# Side-chain replacements in a minibinder against MraZ

Target, the bacterial transcriptional regulator MraZ: MDNPPLLWITVRSGPQIEKGRVAIPSKFRSKISGGAIITRGLDKCLFVFTKTDWEKLAGKLIELPLAQANSRAFVRLMLSGASDVKLDVQGRILVPDYLRKYAGVKKAVKVIGVYNRMEVWDEKNWEAYKSKTESASDEIAEKMADLGI

Starting minibinder, 72 residues: DDDDEDDEEEKKSLEQRIKRYEQLIFDLQQALKKNTVSSDASPEERMEAEMRKNVLKWAIAILQEDLEELKQ

Structure prediction before any mutation:
Amino acid sequence: MDNPPLLWITVRSGPQIEKGRVAIPSKFRSKISGGAIITRGLDKCLFVFTKTDWEKLAGKLIELPLAQANSRAFVRLMLSGASDVKLDVQGRILVPDYLRKYAGVKKAVKVIGVYNRMEVWDEKNWEAYKSKTESASDEIAEKMADLGI
Amino acid sequence: DDDDEDDEEEKKSLEQRIKRYEQLIFDLQQALKKNTVSSDASPEERMEAEMRKNVLKWAIAILQEDLEELKQ
């Protein structure tokens, strides 16, 4: 791998959710000016895709080697949790209520960019995730020191 | 005296839904194990495999959560 892609993670002081809307960082707005898809993410966050990347994802879901009888039912289950969203004139998107409940989003959010998507986190959940990740990294470093690495 | 039959059929229907989710999760987990790249894969092939890995992990997690709700 001569030129690996950079994994871009930008953590910003969280915009607040107002009437279900979240401001999108300005550097990401041009990528979703044609619309975006928001859905359930890993670790109780939300994933936001461009429509182009969502279409690529949906295509890959259809091509997964599943049992023939249930592959369409599987794709419908996965896609039905997603919602179309658009930027408003203030650069915000509406986060549907069922997704706010899934992610535990109360008021303050963190919006980060991860390679081919954005993630929307409740700020407290993000801080808890980040704290847990930092503790695991410290334990790994201690074990390596014990081993003389 | 007739409510026992309705409960029995509902239990069978729920068991079938649980088995269906379990089979889907198993199939996705097998696809995840098979999602590999050769040692001389291009950067594009590695990125595609990584994205496919993340899609599979995401789908498994969502279905596992739905399965947990069904079992409650």
């Amino acid at each position: 791998m001569d030129n690996p892609p950079l994994l871009w993670i930008t953590v910003r002081s969280g915009p607040q959710i107002e009437k279900g809307r979240v401001a999108i960082p300005s550097k990401f707005r041009s990528k979703i000016s044609g619309g975006a898809i928001i859905t359930r993410g890993l670790d109780k966050c939300l994933f936001v895709f461009t429509k182009t990347d969502w279409e690529k994802l949906a295509g890959k879901l259809i091509e997964l080697p599943l049992a023939q009888a249930n592959s369409r039912a599987f794709v419908r289950l996965m896609l039905s949790g997603a919602s179309d969203v658009k930027l408003d004139v203030q650069g915000r998107i509406l986060v549907p209520d069922y997704l706010r409940k899934y992610a535990g989003v109360k008021k303050a959010v963190k919006v980060i960019g991860v390679y081919n998507r954005m993630e929307v986190w409740d700020e407290k959940n993000w801080e808890a995730y980040k704290s847990k990740t930092e503790s695991a990294s410290d334990e790994i470093a201690e074990k390596m020191a014990d081993l003389g690495i | 005296d007739d409510d026992d039959e309705d409960d029995e059929e509902e239990k069978k229907s729920l068991e079938q839904r649980i088995k269906r989710y379990e089979q889907l999760i198993f199939d996705l987990q097998q696809a995840l194990k098979k999602n590999t790249v050769s040692s001389d894969a291009s950067p594009e092939e590695r990125m595609e495999a990584e994205m496919r890995k993340n899609v599979l992990k995401w789908a498994i997690a969502i279905l596992q959560e739905d399965l947990e709700e069904l079992k409650q």

The site combines a largely nonpolar helical surface on MraZ (Leu57, Leu61, Phe74, Met78), the Leu64–Ala67 loop, and strand residues including Arg40, Leu42 and Phe47. Two binder helices lie against it. All structures and outcomes here are computed rather than measured. Each variant is compared with the parent sequence, the best design up to that point.

## 1. p.Asp27Leu and p.Glu65Lys

This variant is inferior by the score. In the parent sequence, Asp27 grazes target Leu66 and Glu65 forms a salt bridge with target Lys44. The variant has no reliable pose. Lysine facing lysine could be repulsive, but neither replacement is tested alone.

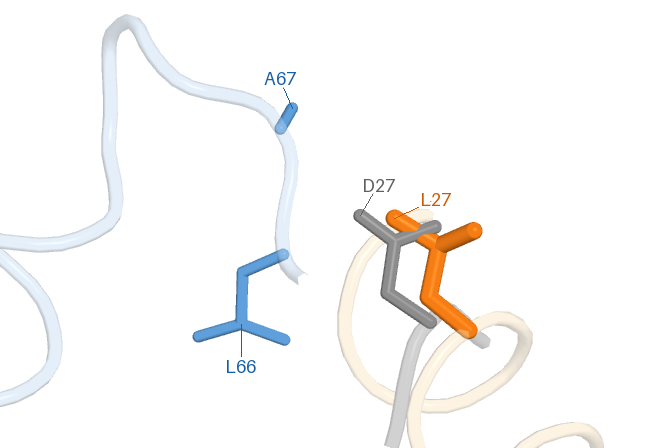
p.Asp27Leu, overlaid on the earlier pose, with the old side chain gray, the new one orange and target Leu66 and Ala67 blue. These views use one predicted model apiece and draw its polar contacts as dashes; the text follows the consensus of the predictions, so the two can differ.

## 2. p.Leu28Glu

The score rates this variant inferior. Leu28, in helix 1, rests against target Leu66 and Phe74, whereas glutamate yields no dependable pose. Burying a charge between these nonpolar side chains is probably costly.

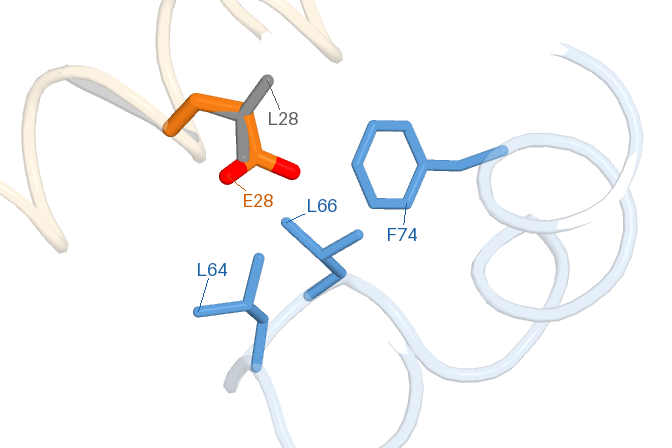
p.Leu28Glu, overlaid on the earlier pose, with target Leu64, Leu66 and Phe74.

## 3. p.Met51Glu

Glutamate here is superior by the score and enters the parent sequence. Met51, in helix 2, has no consistent target contact. Glu51 lies against target Lys60 and forms a salt bridge with it, so the gain plausibly comes from pairing opposite charges.

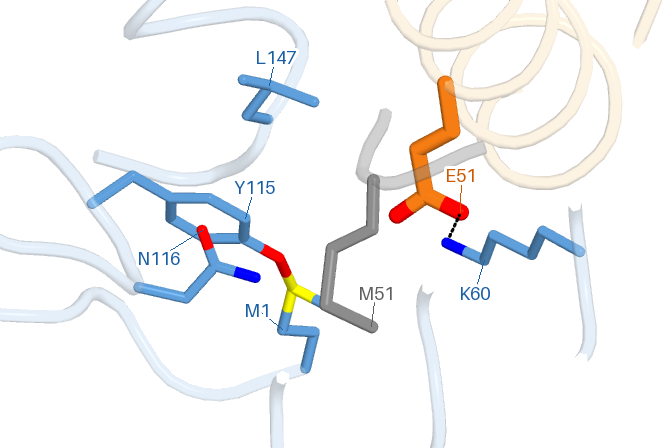
p.Met51Glu, with nearby target residues including Lys60.

## 4. p.Glu65Tyr

This replacement is superior by the score and is kept. Glu65, in helix 2, pairs with target Lys44 and touches target Tyr102. Tyrosine gives up the salt bridge but retains the Tyr102 contact. Packing between aromatic side chains may be worth more than an ion pair that competes with water.

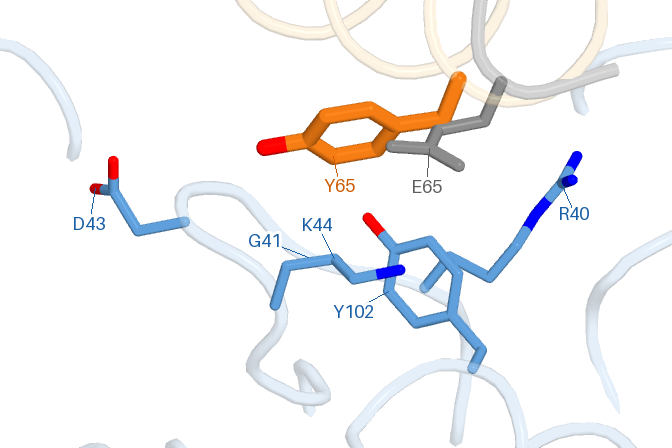
p.Glu65Tyr, with target residues including Lys44 and Tyr102.

## 5. p.Ala59Ser and p.Ile62Val

Together these are superior by the score, and both carry forward. The two helix 2 positions keep their target partners: Phe74 and Met78 for residue 59, Arg40 and Met78 for residue 62. The unchanged contacts do not explain the gain, and neither replacement can be credited separately.

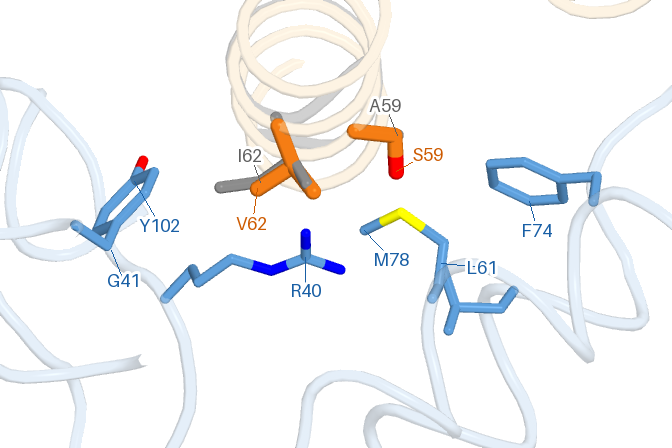
p.Ala59Ser and p.Ile62Val, with target residues including Arg40, Phe74 and Met78.

## 6. p.Gln23Ser

By the score, serine is superior, and it joins the parent sequence. Gln23, in helix 1, only brushes target Asn70, while Ser23 hydrogen-bonds to it. The shorter, less flexible side chain may hold its polar group at a better distance.

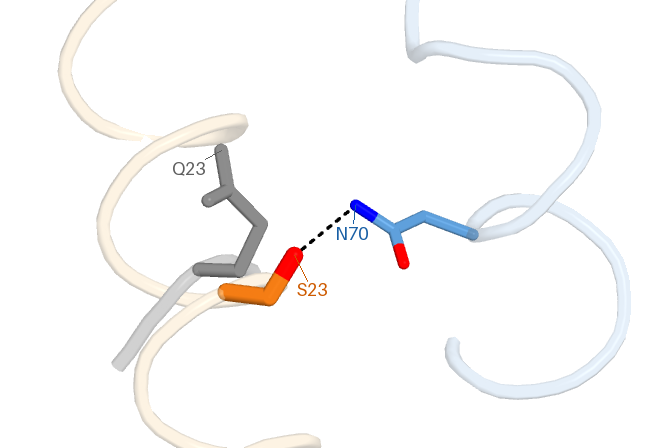
p.Gln23Ser beside target Asn70.

## 7. p.Leu56His

This variant is far inferior by the score. Histidine, like leucine, reaches from helix 2 to target Leu64. Binder Arg52 loses its contact with that residue, and binder Val55 gains one. A flat, polar ring is probably a poorer partner for this aliphatic loop residue.

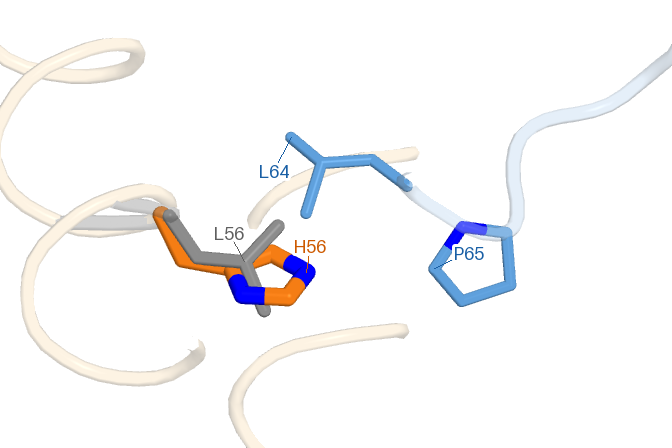
p.Leu56His, with target Leu64 and Pro65.

## 8. p.Glu9Phe

The variant is about level by the score, and the parent sequence stays unchanged. Neither side chain at this helix 1 position touches the target consistently, which probably explains why so large a chemical change matters so little.

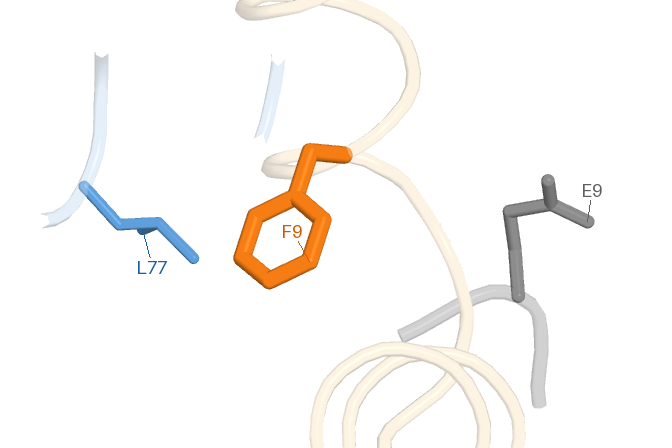
p.Glu9Phe, with the old binder overlaid on the new pose and target Leu77 drawn.

## 9. p.Leu28Phe

Phenylalanine proves far inferior by the score. It keeps leucine's contacts with target Leu66 and Phe74 and adds Leu64, while binder Val55 reaches target Leu61. However, binder Ser23, Ser59 and Leu63 lose their respective contacts with target Asn70, Met78 and Leu77. The larger ring may lever the binder out of position.

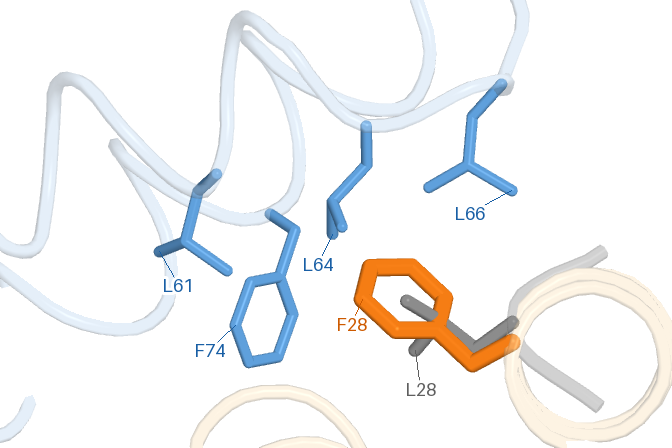
p.Leu28Phe, with target Leu61, Leu64, Leu66 and Phe74.

## 10. p.Arg20Tyr and p.Tyr21Val

This helix 1 pair is inferior by the score. Tyr20 settles against target Ala73, which arginine only skims, but Val21 scarcely reaches target Leu77, where tyrosine packs. The loss may outweigh the gain, though the two effects are not separated.

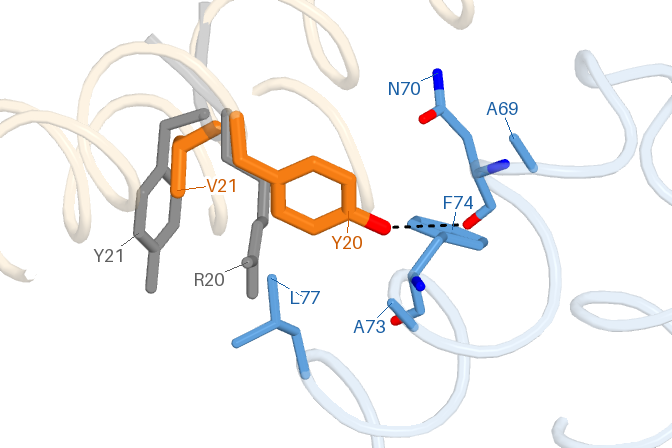
p.Arg20Tyr and p.Tyr21Val, with target residues including Ala73 and Leu77.

## 11. p.Asp27Gly and p.Leu56Ala

The score marks this variant as far inferior. In the current parent sequence, Asp27 hydrogen-bonds to target Asn70 and the backbone of target Ala67. Glycine loses both bonds and merely grazes target Leu66, while Ala56 hardly reaches leucine's partner, target Leu64. Binder Glu51 gains packing with target Lys60, and binder Val55 with Lys60 and Leu61, evidently without compensating. Either truncation could be responsible.

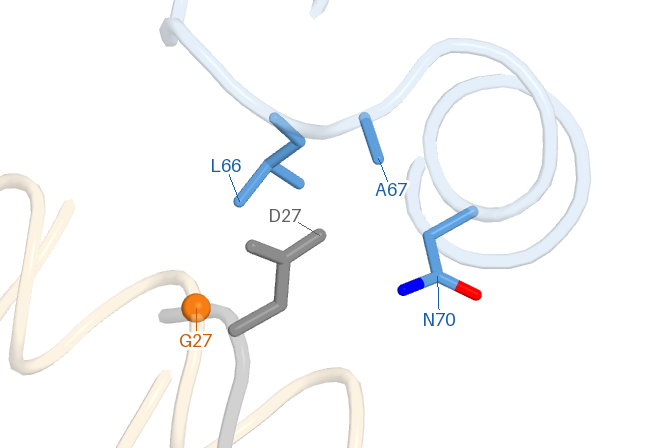
p.Asp27Gly, with target Leu66, Ala67 and Asn70.

## 12. p.Ser59Leu

Leucine is far inferior by the score. It keeps serine's contact with target Phe74 but trades Met78 for Leu61. Binder Leu28 loses target Phe74, and binder Trp58 loses target Trp54 and Met78 while gaining Thr39. Binder Ser23 adds a backbone hydrogen bond with target Asn70. These shifts suggest too little room for a bulky residue.

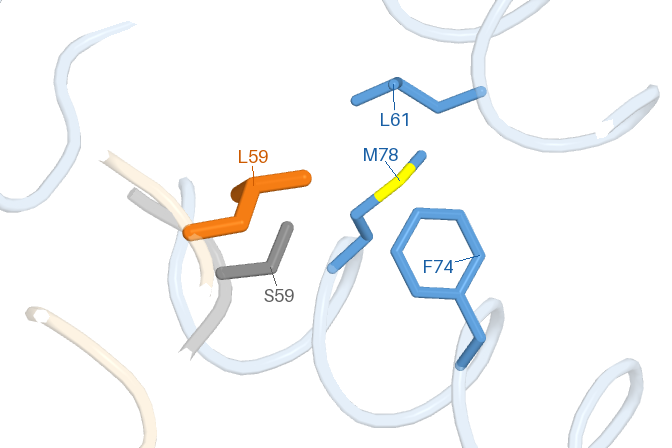
p.Ser59Leu, with target Leu61, Phe74 and Met78.

## 13. p.Val62Ala

The result is inferior by the score. Valine touches target Arg40 and Met78, but alanine reaches only Met78. A lone methyl group appears too small to span both.

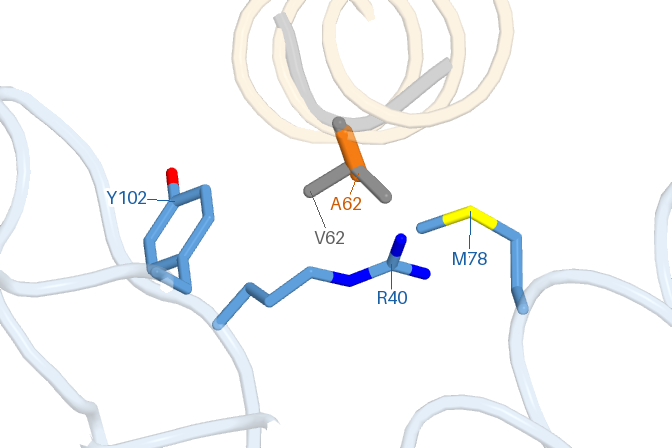
p.Val62Ala, with target Arg40, Met78 and Tyr102.

## 14. p.Asp27His

By the score, histidine is inferior. Aspartate's hydrogen bonds to target Asn70 and the Ala67 backbone give way to glancing contacts with Leu66 and Asn70. Binder Ser23 also loses its bond to Asn70. The compact carboxylate seems to fit this polar patch better than a ring.

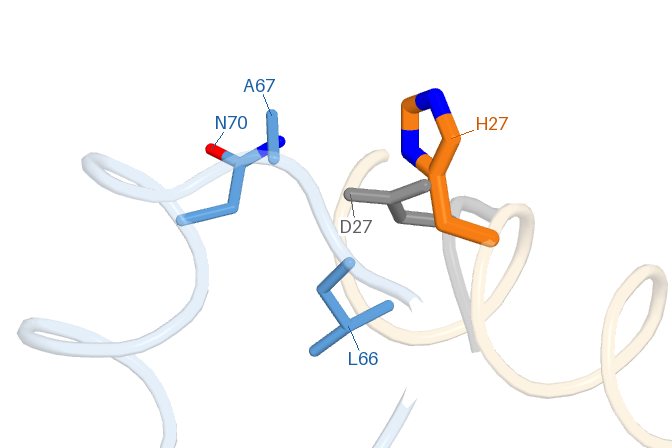
p.Asp27His, with target Leu66, Ala67 and Asn70.

## 15. p.Trp58Phe and p.Ser59Pro

This combination is far inferior by the score. Trp58 hydrogen-bonds to the backbone of target Arg40 and nestles among target Gly41, Leu42, Phe47, Trp54, Leu57, Leu61 and Met78, while Ser59 meets target Phe74 and Met78. The variant has no trustworthy pose. Phenylalanine lacks the indole NH and proline can distort a helix, so either may contribute.

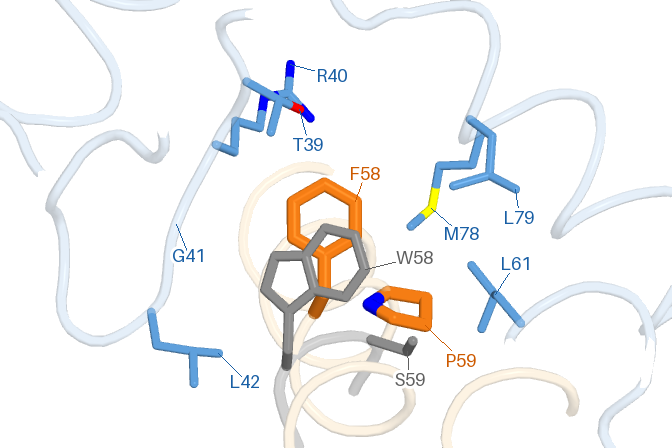
p.Trp58Phe and p.Ser59Pro, with target residues including Arg40, Leu42 and Met78.

## 16. p.Leu24Ile and p.Val55Ile

The pair is superior by the score, and both are retained. In helix 1, Ile24 keeps leucine's contacts with target Asn70 and Phe74 and adds Ala73. In helix 2, Ile55 keeps valine's contact with target Leu57 and adds Lys60, against which binder Glu51 also gains packing. These modest changes may fill the interface better, though their individual shares are unknown.

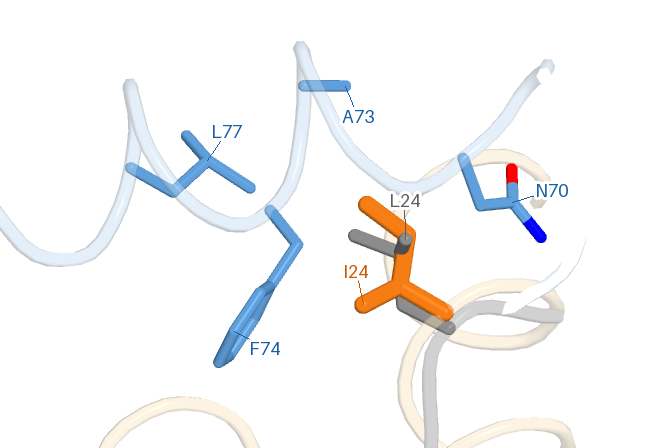
p.Leu24Ile, with target Asn70, Ala73, Phe74 and Leu77.

## 17. p.Trp58Arg

Arginine comes out far inferior by the score. Tryptophan fills a largely nonpolar target pocket and bonds to the backbone of target Arg40, whereas the variant has no credible pose. Arginine can donate hydrogen bonds, but its charge and flexible chain probably suit this pocket poorly.

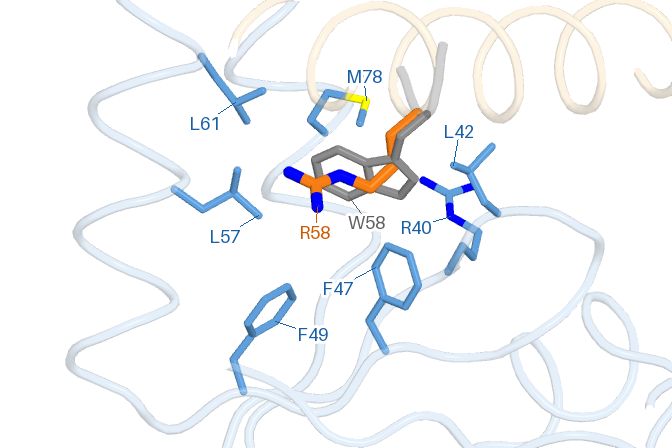
p.Trp58Arg, overlaid on the earlier pose, with target residues including Arg40, Leu42, Phe47 and Met78.

## The resulting design

Variant 16 is the best overall, far superior to the starting design by the score, and its interface is predicted with confidence. It carries p.Gln23Ser, p.Leu24Ile, p.Met51Glu, p.Val55Ile, p.Ala59Ser, p.Ile62Val and p.Glu65Tyr.

Final sequence: DDDDEDDEEEKKSLEQRIKRYESIIFDLQQALKKNTVSSDASPEERMEAEERKNILKWSIAVLQYDLEELKQ

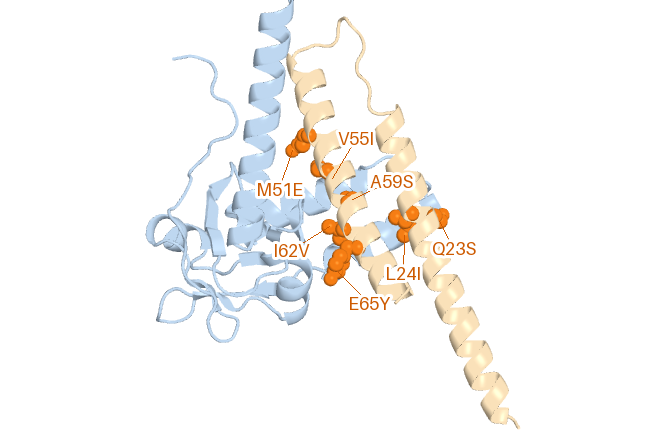
The final complex, with the target pale blue, the binder pale orange and side chains that differ from the start as orange spheres.

## What MraZ wants from a binder

The predictions favor a closely fitted nonpolar core. Binder Trp58 occupies the pocket between the target's strands and helices and bonds to the Arg40 backbone. Binder Ile24, Leu28 and Leu63 surround target Phe74, while binder Ile55 and Leu56 cover target Leu57 and Leu64, respectively. Binder position 59 suits a small residue such as serine, and position 62 suits valine over alanine.

Around this core, the models favor short polar side chains, binder Ser23 and Asp27, facing target Asn70. Acidic binder Glu51 and Asp66 pair with target Lys60 and Arg40, and aromatic binder Tyr21 and Tyr65 meet target Leu77 and Tyr102. Asp66 and Leu63 are supported only by their modelled contacts, since neither is varied.

The predictions argue against charge at binder positions 28 and 58, extra bulk at 28 and 59, and histidine at 27 or 56. They also disfavor larger side chains that gain a local contact while displacing established ones elsewhere.